Side-chain replacements in a nanobody against an ACT domain-containing protein

The target is an ACT domain-containing protein from Alphaproteobacteria: MAAVLISISCPDRPGLIAAITGRLFDLGVNLGDSSFAMLGAGAEFSSVCEVPDSLALDDLQTELAALPELAQARIDARPFELDSAHGALGRITHRVIVSGGDRPGLVARLSEVFGQFNANIVRMDAQRVPEQNLYVTRFSVCLPERAQACLATITNTAGELHLTCHIEEI

The starting nanobody, numbered sequentially along its chain, is: QLQLVESGGGLVQAGGSMRLSCAASGSIDLKGAGWHRQAPGKQRELVAAISRRRAYYDDSVKGRFTISRDNTKNTVYLQMNSLKVEDTAVYYCARYTLEGGLVQTYWGQGTQVTVSS

In silico complex, binder last:
């Protein structure tokens, strides 16, 4: 088994995850850390995988390219040259959701606060909801120390911008 | 420049067999192929696909249809057995490249298959 980073971008359509992960399973590929998101009219899938040594990366890409759901896709598979295992900073301790009207630099401001408290942002996404004039930002973070002070600062920052902040301890 | 030449097709009675061919000309490395069909009043649907190592079949044709390739002739075949009236459609060859990670699809002009009862 070898560690591989798979990256796929394509137009969004129903059934993408099922098609991609089903083919990978049939090829003997084990998924590690993965993400999927719709971005505008497109979709992005990324995964750090364990691939059988008997499967060349060119063949892996070709087997994915044969999926009809991946017409017009860009598919990349390359050796993953970092450790596939997390350190302690990969443990998600809190989820923070900030929502309301769009504010320039919101993600940067919140990320700077997490940085001040040595928090690790394990996952982040932001999504426009145009019908409701909303922008929703979600952070999954590792806050091993000073969590209450960090979260108070996040809440105050959101409040100063007239945004709603929801915090969930994991 | 890629050119696709489809052949085969025509009229066959239910229960019969037919073989479609899709030959490609040119020097482009074709990574995979598929056959799609479009019945009157319906959307085009995938029937079968083949890569270097695997074949895929729609559930409606599993066990009856076989896709295969001959790389020396740069040709893909669809063997259709136990044909049903419901298999009546225009069949389109699709050929795939993977250029710099980008999937490109080239289509044939279509071949009529008519299955009579």
């Amino acid at each position: 088994m070898a560690a591989v980073l798979i990256s796929i971008s394509c137009p969004d359509r129903p059934g993408l995850i099922a098609a991609i992960t089903g083919r990978l399973f049939d090829l003997g590929v084990n998924l590690g850390d993965s993400s999927f998101a719709m971005l505008g009219a497109g979709a992005e899938f990324s995964s750090v995988c364990e691939v059988p040594d008997s499967l060349a990366l060119d063949d892996l890409q070709t087997e994915l390219a044969a999926l009809p759901e991946l017409a017009q896709a860009r598919i990349d598979a390359r050796p993953f040259e970092l450790d596939s295992a997390h350190g302690a900073l990969g443990r998600i301790t809190h989820r923070v959701i900030v929502s309301g009207g769009d504010r320039p630099g919101l993600v940067a401001r919140l990320s700077e606060v997490f940085g001040q408290f040595n928090a690790n942002i394990v996952r982040m996404d932001a999504q426009r909801v145009p019908e409701q004039n909303l922008y929703v930002t979600r952070f999954s973070v590792c806050l091993p120390e000073r969590a209450q002070a960090c979260l108070a600062t996040i809440t105050n920052t959101a409040g100063e911008l007239h945004l709603t902040c929801h915090i969930e301890e994991i | 420049q890629l050119q696709l030449v489809e052949s085969g097709g025509g009229l066959v009675q239910a229960g019969g067999s037919m073989r479609l061919s899709c030959a490609a000309s040119g020097s482009i490395d074709l990574k995979g192929a598929g056959w799609h069909r479009q019945a009157p009043g319906k959307q085009r649907e995938l029937v079968a696909a083949i890569s270097r190592r695997r074949a895929y079949y729609d559930d409606s044709v599993k066990g009856r249809f076989t896709i295969s390739r001959d790389n020396t002739k740069n040709t893909v075949y669809l063997q259709m057995n136990s044909l049903k009236v419901e298999d009546t459609a225009v069949y389109y060859c699709a050929r795939y490249t993977l250029e710099g990670g980008l999937v490109q699809t080239y289509w044939g002009q279509g071949t009529q298959v008519t299955v009579s009862s």

All structures and outcomes described here are computed, and none has been tested in the laboratory.

The first mutant carries Y56R in the binder's CDR2, where the tyrosine only grazes target R23. Predicted binding is stronger, and the mutant becomes the incumbent, the design on which further replacements are made. The arginine forms a salt bridge with target E69, and reaching this acidic loop residue probably accounts for the gain. Elsewhere, binder A49 settles against target P68 and the backbone of binder R52 hydrogen-bonds to target E63, while binder K31 loses its salt bridge to target D58.

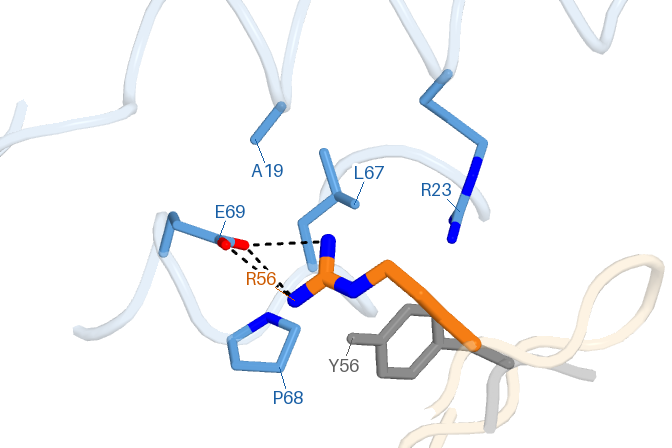
Y56R, with the old side chain in gray, the new one in orange and target residues A19, R23, L67, P68 and E69 in blue. Dashes in these pictures mark polar contacts in a single prediction; the description keeps to bonds found in a majority of the models.

S51D replaces a CDR2 serine that hydrogen-bonds to target E63. Predicted affinity falls. The aspartate pairs with target R23 and rests on A66, but it also brings a negative charge close to E63, and several neighboring contacts rearrange. Trading a hydrogen bond for repulsion likely costs more than the new contacts return.

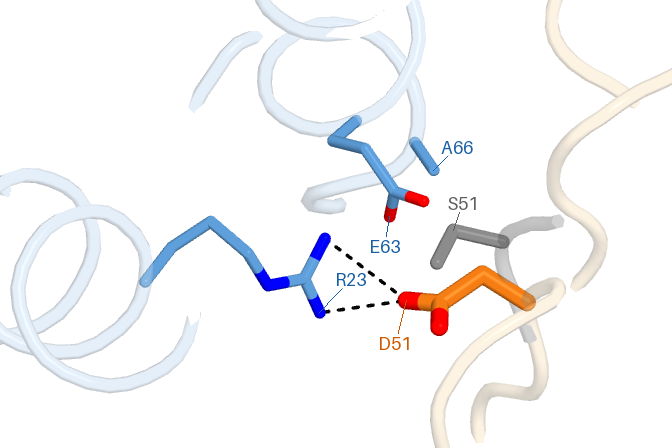
S51D beside target R23, E63 and A66.

In CDR3, G100E adds a side chain to a glycine whose backbone hydrogen-bonds to target R74. Predicted binding is essentially unchanged, so the incumbent keeps its glycine. The backbone bond persists, but the glutamate forms no salt bridge with R74 and seems to have nothing to contribute.

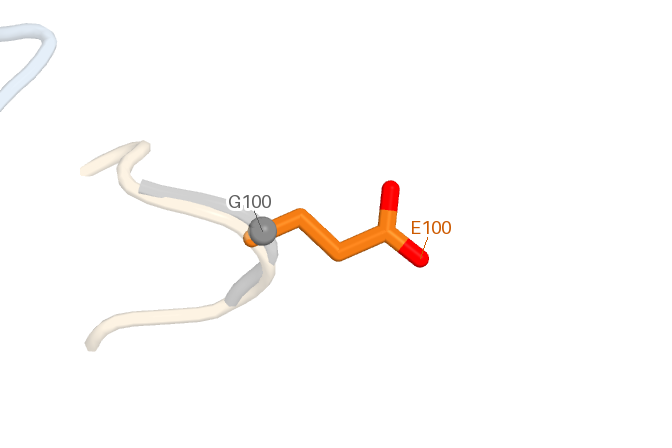
G100E, with no target residue near enough to be drawn.

G101L alters the adjacent glycine, which shares a main-chain hydrogen bond with target I75. The mutant ranks far lower. It cannot be placed on the target with confidence, so its contacts are unknown. Glycine may be needed here because it fits tight spaces and adopts backbone angles that are unfavorable for leucine.

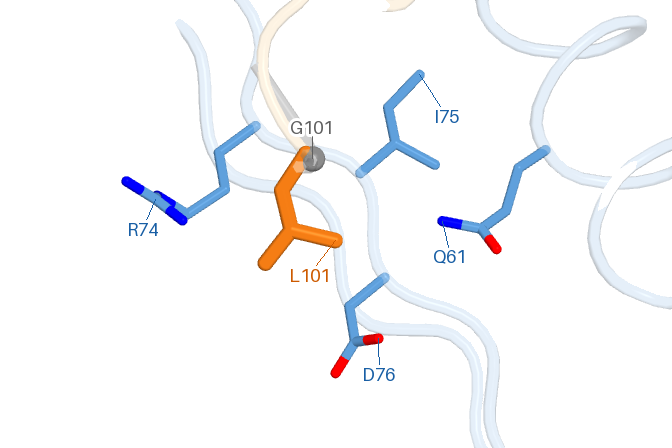
G101L with target Q61, R74, I75 and D76.

V103P replaces a CDR3 valine that lies against target A65, A73 and I75 and pairs its backbone with that of A73. This replacement is predicted to destabilize the complex severely, and no reliable binding geometry emerges. Proline lacks an amide hydrogen and restricts the chain, so it could disrupt both the backbone pairing and the hydrophobic fit.

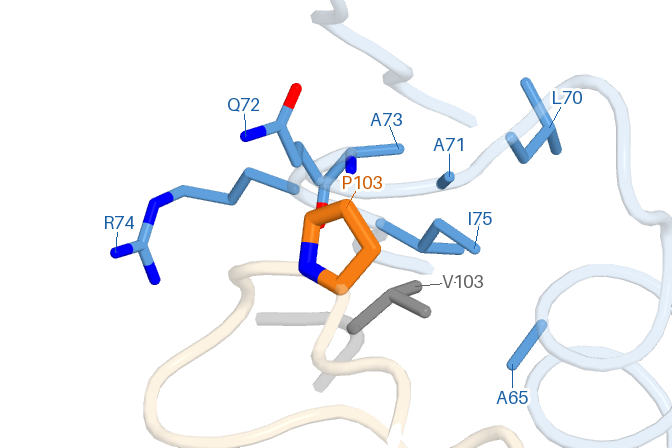
V103P laid onto the incumbent's pose, among target residues including A65, A73 and I75.

R56D reverses the charge of the binder arginine that pairs with target E69. Predicted binding is weaker, and the arginine stays. The aspartate finds a different partner, forming a salt bridge with target R23. Either charge can therefore be paired from this position, but the long reach to E69 appears to be worth more.

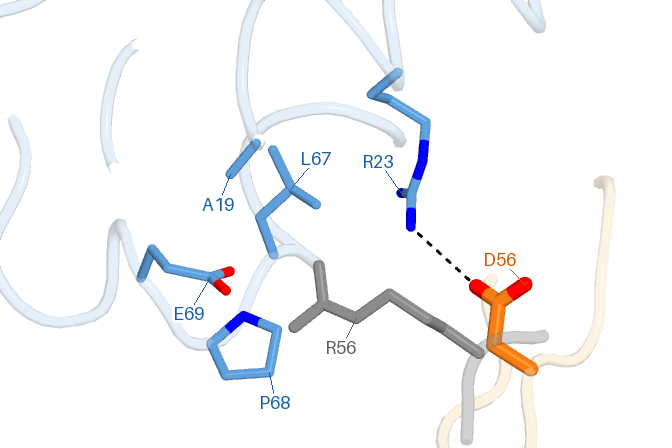
R56D near target R23, P68 and E69.

L102Y puts an aromatic ring in place of a CDR3 leucine that only brushes target Q72, A73 and R74. The replacement is predicted to weaken binding. The tyrosine lies against target R74, an added contact that does not explain the loss. One possibility is that the ring disturbs the backbone pairing made by its neighbors, binder G101 and V103.

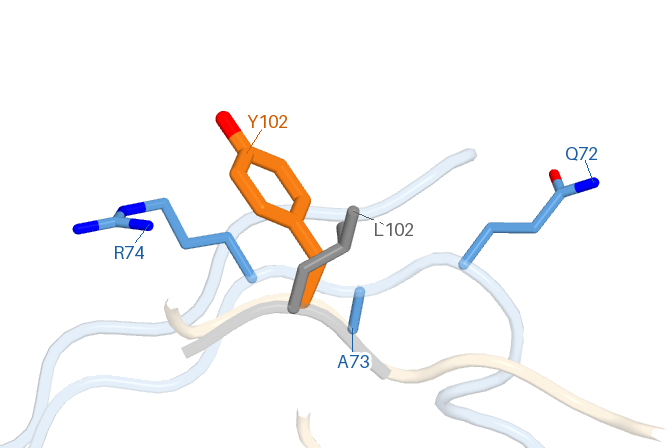
L102Y alongside target Q72, A73 and R74.

L30D changes a CDR1 leucine that has no lasting contact with the target. Predicted affinity rises, making Y56R+L30D the incumbent. The aspartate does not engage the target either, so the effect is presumably indirect, perhaps through the shape of CDR1. Binder K31 now meets target A65, and binder Y96 meets target P68. Against that, target R23 loses its contact with binder R54 and lies near the like charge of binder R56, so the contacts give no clear explanation.

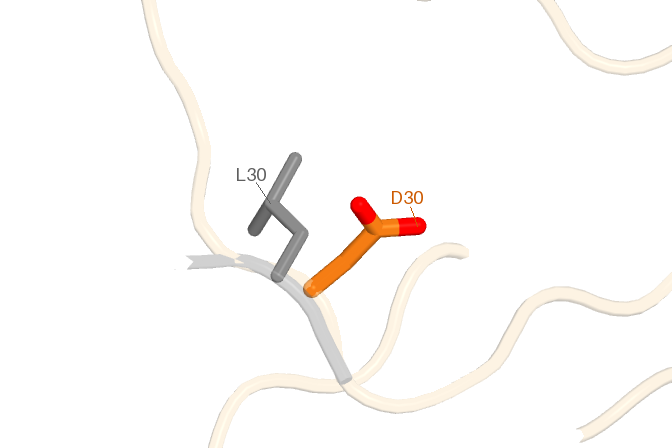
L30D, with no target residue close enough to appear.

L102W returns to the CDR3 leucine that lightly touches target Q72, A73 and R74. Predicted binding is much weaker. The tryptophan presses against target A73 and R74, while the backbone of binder R52 loses its hydrogen bond to target E63. Both aromatic replacements add local contact and fare worse than leucine, which suggests that bulk here interferes with how the rest of the binder sits.

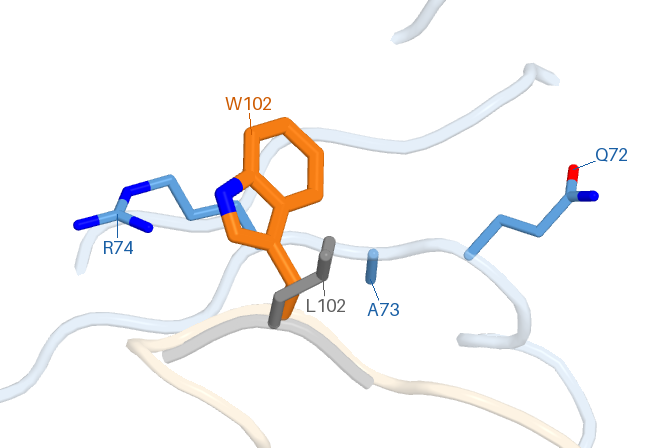
L102W alongside target Q72, A73 and R74.

R54Y replaces a CDR2 arginine that leans on target D26 and hydrogen-bonds to its backbone. The change is predicted to stabilize the complex, and Y56R+L30D+R54Y becomes the incumbent. The tyrosine preserves both interactions and also spreads across target R23, L27 and E63, while binder R53 gains contact with L27. The ring probably suits the nonpolar surface formed by that leucine and the carbon stems of the charged side chains around it.

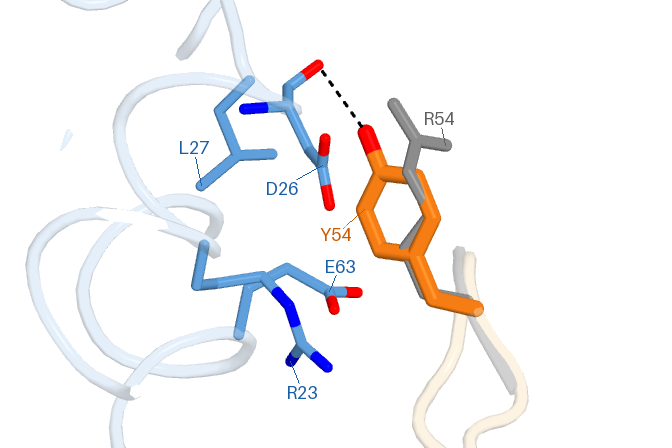
R54Y among target R23, D26, L27 and E63.

R52Q removes the charge from a CDR2 residue that rests on target T62 and hydrogen-bonds through its backbone to target E63. The mutant ranks about level with the incumbent and is not carried forward. Glutamine retains the backbone bond but gives up the T62 contact, implying that the main chain matters more here than the side chain.

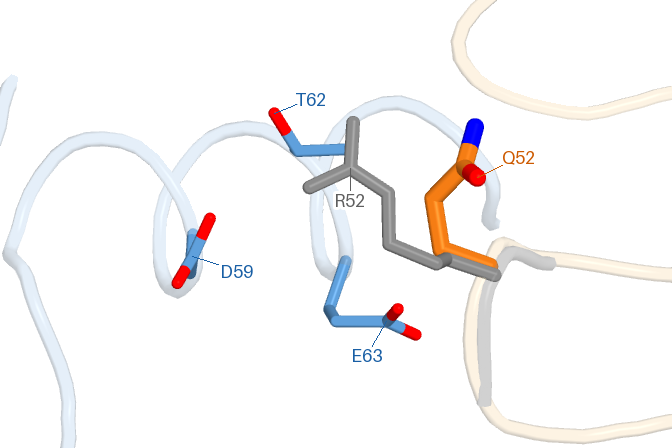
R52Q with target D59, T62 and E63.

In CDR1, G32M replaces a glycine in marginal contact with target A66. Predicted affinity falls sharply, and the arrangement of the complex becomes uncertain. There may be no room for methionine so near the target helix, or the binder's own conformation may depend on glycine.

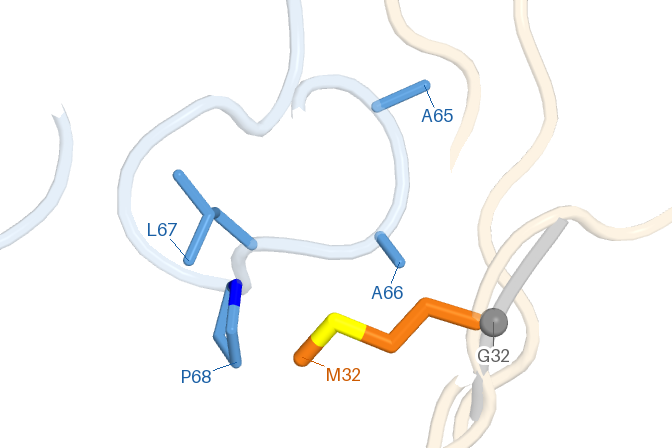
G32M superimposed on the incumbent's pose, with target A65, A66, L67 and P68.

Y96W enlarges a CDR3 aromatic residue that sits against target A66 and P68. Predicted affinity holds roughly steady, and the tyrosine is retained. Tryptophan keeps both contacts and reaches target A71, which also gains a contact with binder V103 and a hydrogen bond between its backbone and binder T105. Binder R56 additionally meets target P68. The site evidently has room for the larger ring, but it is unclear why the extra contacts bring no benefit.

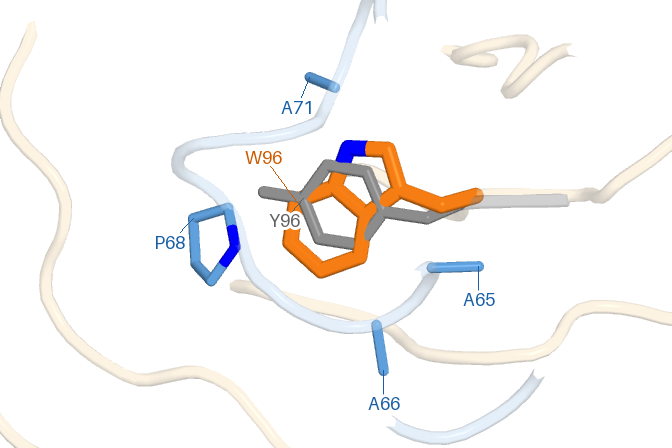
Y96W beside target A65, A66, P68 and A71.

Y54K replaces the binder tyrosine that covers target R23, D26, L27 and E63 and hydrogen-bonds to the D26 backbone. This mutant ranks lower. Lysine forms a salt bridge with D26 but loses the ring's interactions, and the backbone bond from binder R52 to target E63 also disappears. Since tyrosine outperforms both arginine and lysine, broad packing seems more useful at this position than positive charge.

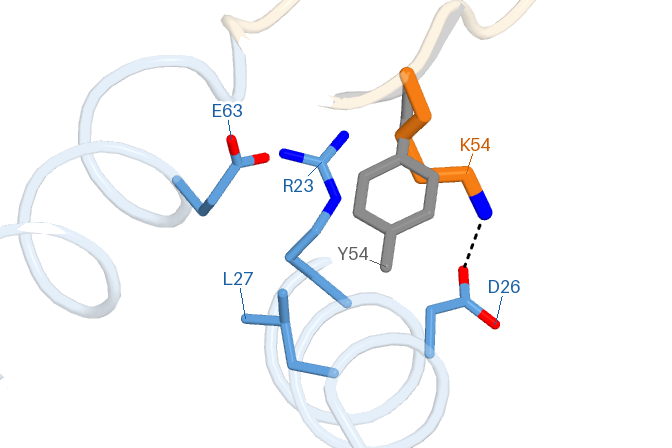
Y54K among target R23, D26, L27 and E63.

A49E introduces an acid at a CDR2 alanine that touches target P68. There is little change in predicted binding, and the incumbent stands. The glutamate maintains that contact and forms a salt bridge with target R23, while binder Y96 parts from target A66. The lost contact, or the cost of stripping water from the charges, may cancel the value of the new pair.

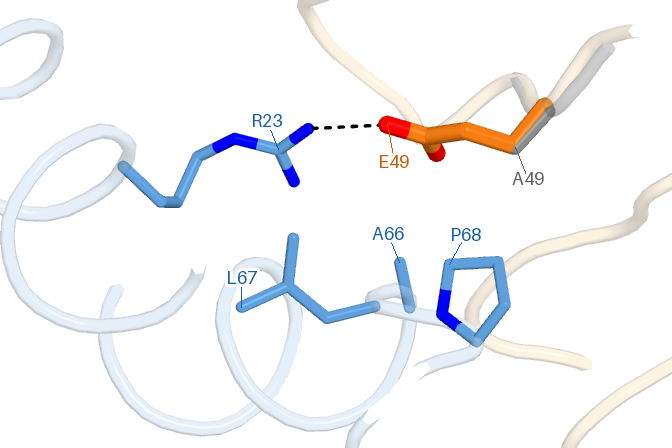
A49E with target R23, A66, L67 and P68.

The best design overall is L30D+R54Y+Y56R, which ranks far higher than the starting nanobody and has a confidently predicted interface. Its sequence is: QLQLVESGGGLVQAGGSMRLSCAASGSIDDKGAGWHRQAPGKQRELVAAISRRYARYDDSVKGRFTISRDNTKNTVYLQMNSLKVEDTAVYYCARYTLEGGLVQTYWGQGTQVTVSS

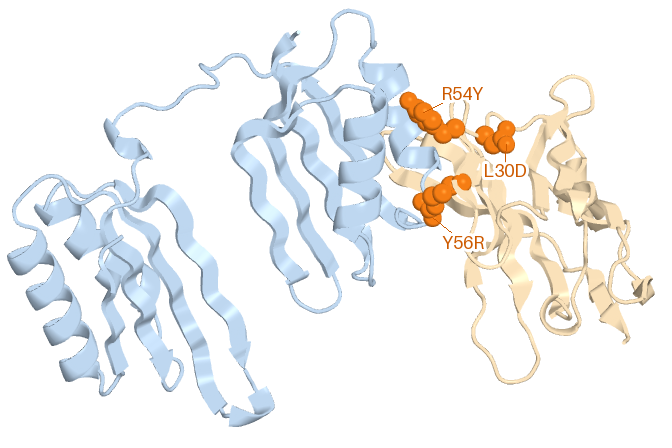
The whole final complex, with the target in pale blue, the binder in pale orange and the side chains changed by L30D+R54Y+Y56R as orange spheres.

The predictions favor a binder that holds this target mainly through CDR2 and CDR3. In CDR2, they favor a small neutral hydrogen-bonding residue at 51 facing target E63, a tyrosine at 54 over the patch around target L27, and an arginine at 56 reaching target E69. The backbones of binder R52 and R53 also bond to target E63. In CDR3, they favor glycine at 101 and valine at 103, which pair with the target backbone at I75 and A73, together with an aromatic residue at 96 over target A66 and P68. Binder L46, A49 and L98 add nonpolar contacts, and away from the interface aspartate is preferred to leucine at binder position 30.

The predictions disfavor large side chains in place of binder G32 or G101, proline at 103, aromatic rings at 102, aspartate at 51 or 56, and basic residues at 54. They also give no reason to pursue target R23 with an acid: salt bridges to it form from binder positions 49, 51 and 56, yet none of those replacements strengthens predicted binding.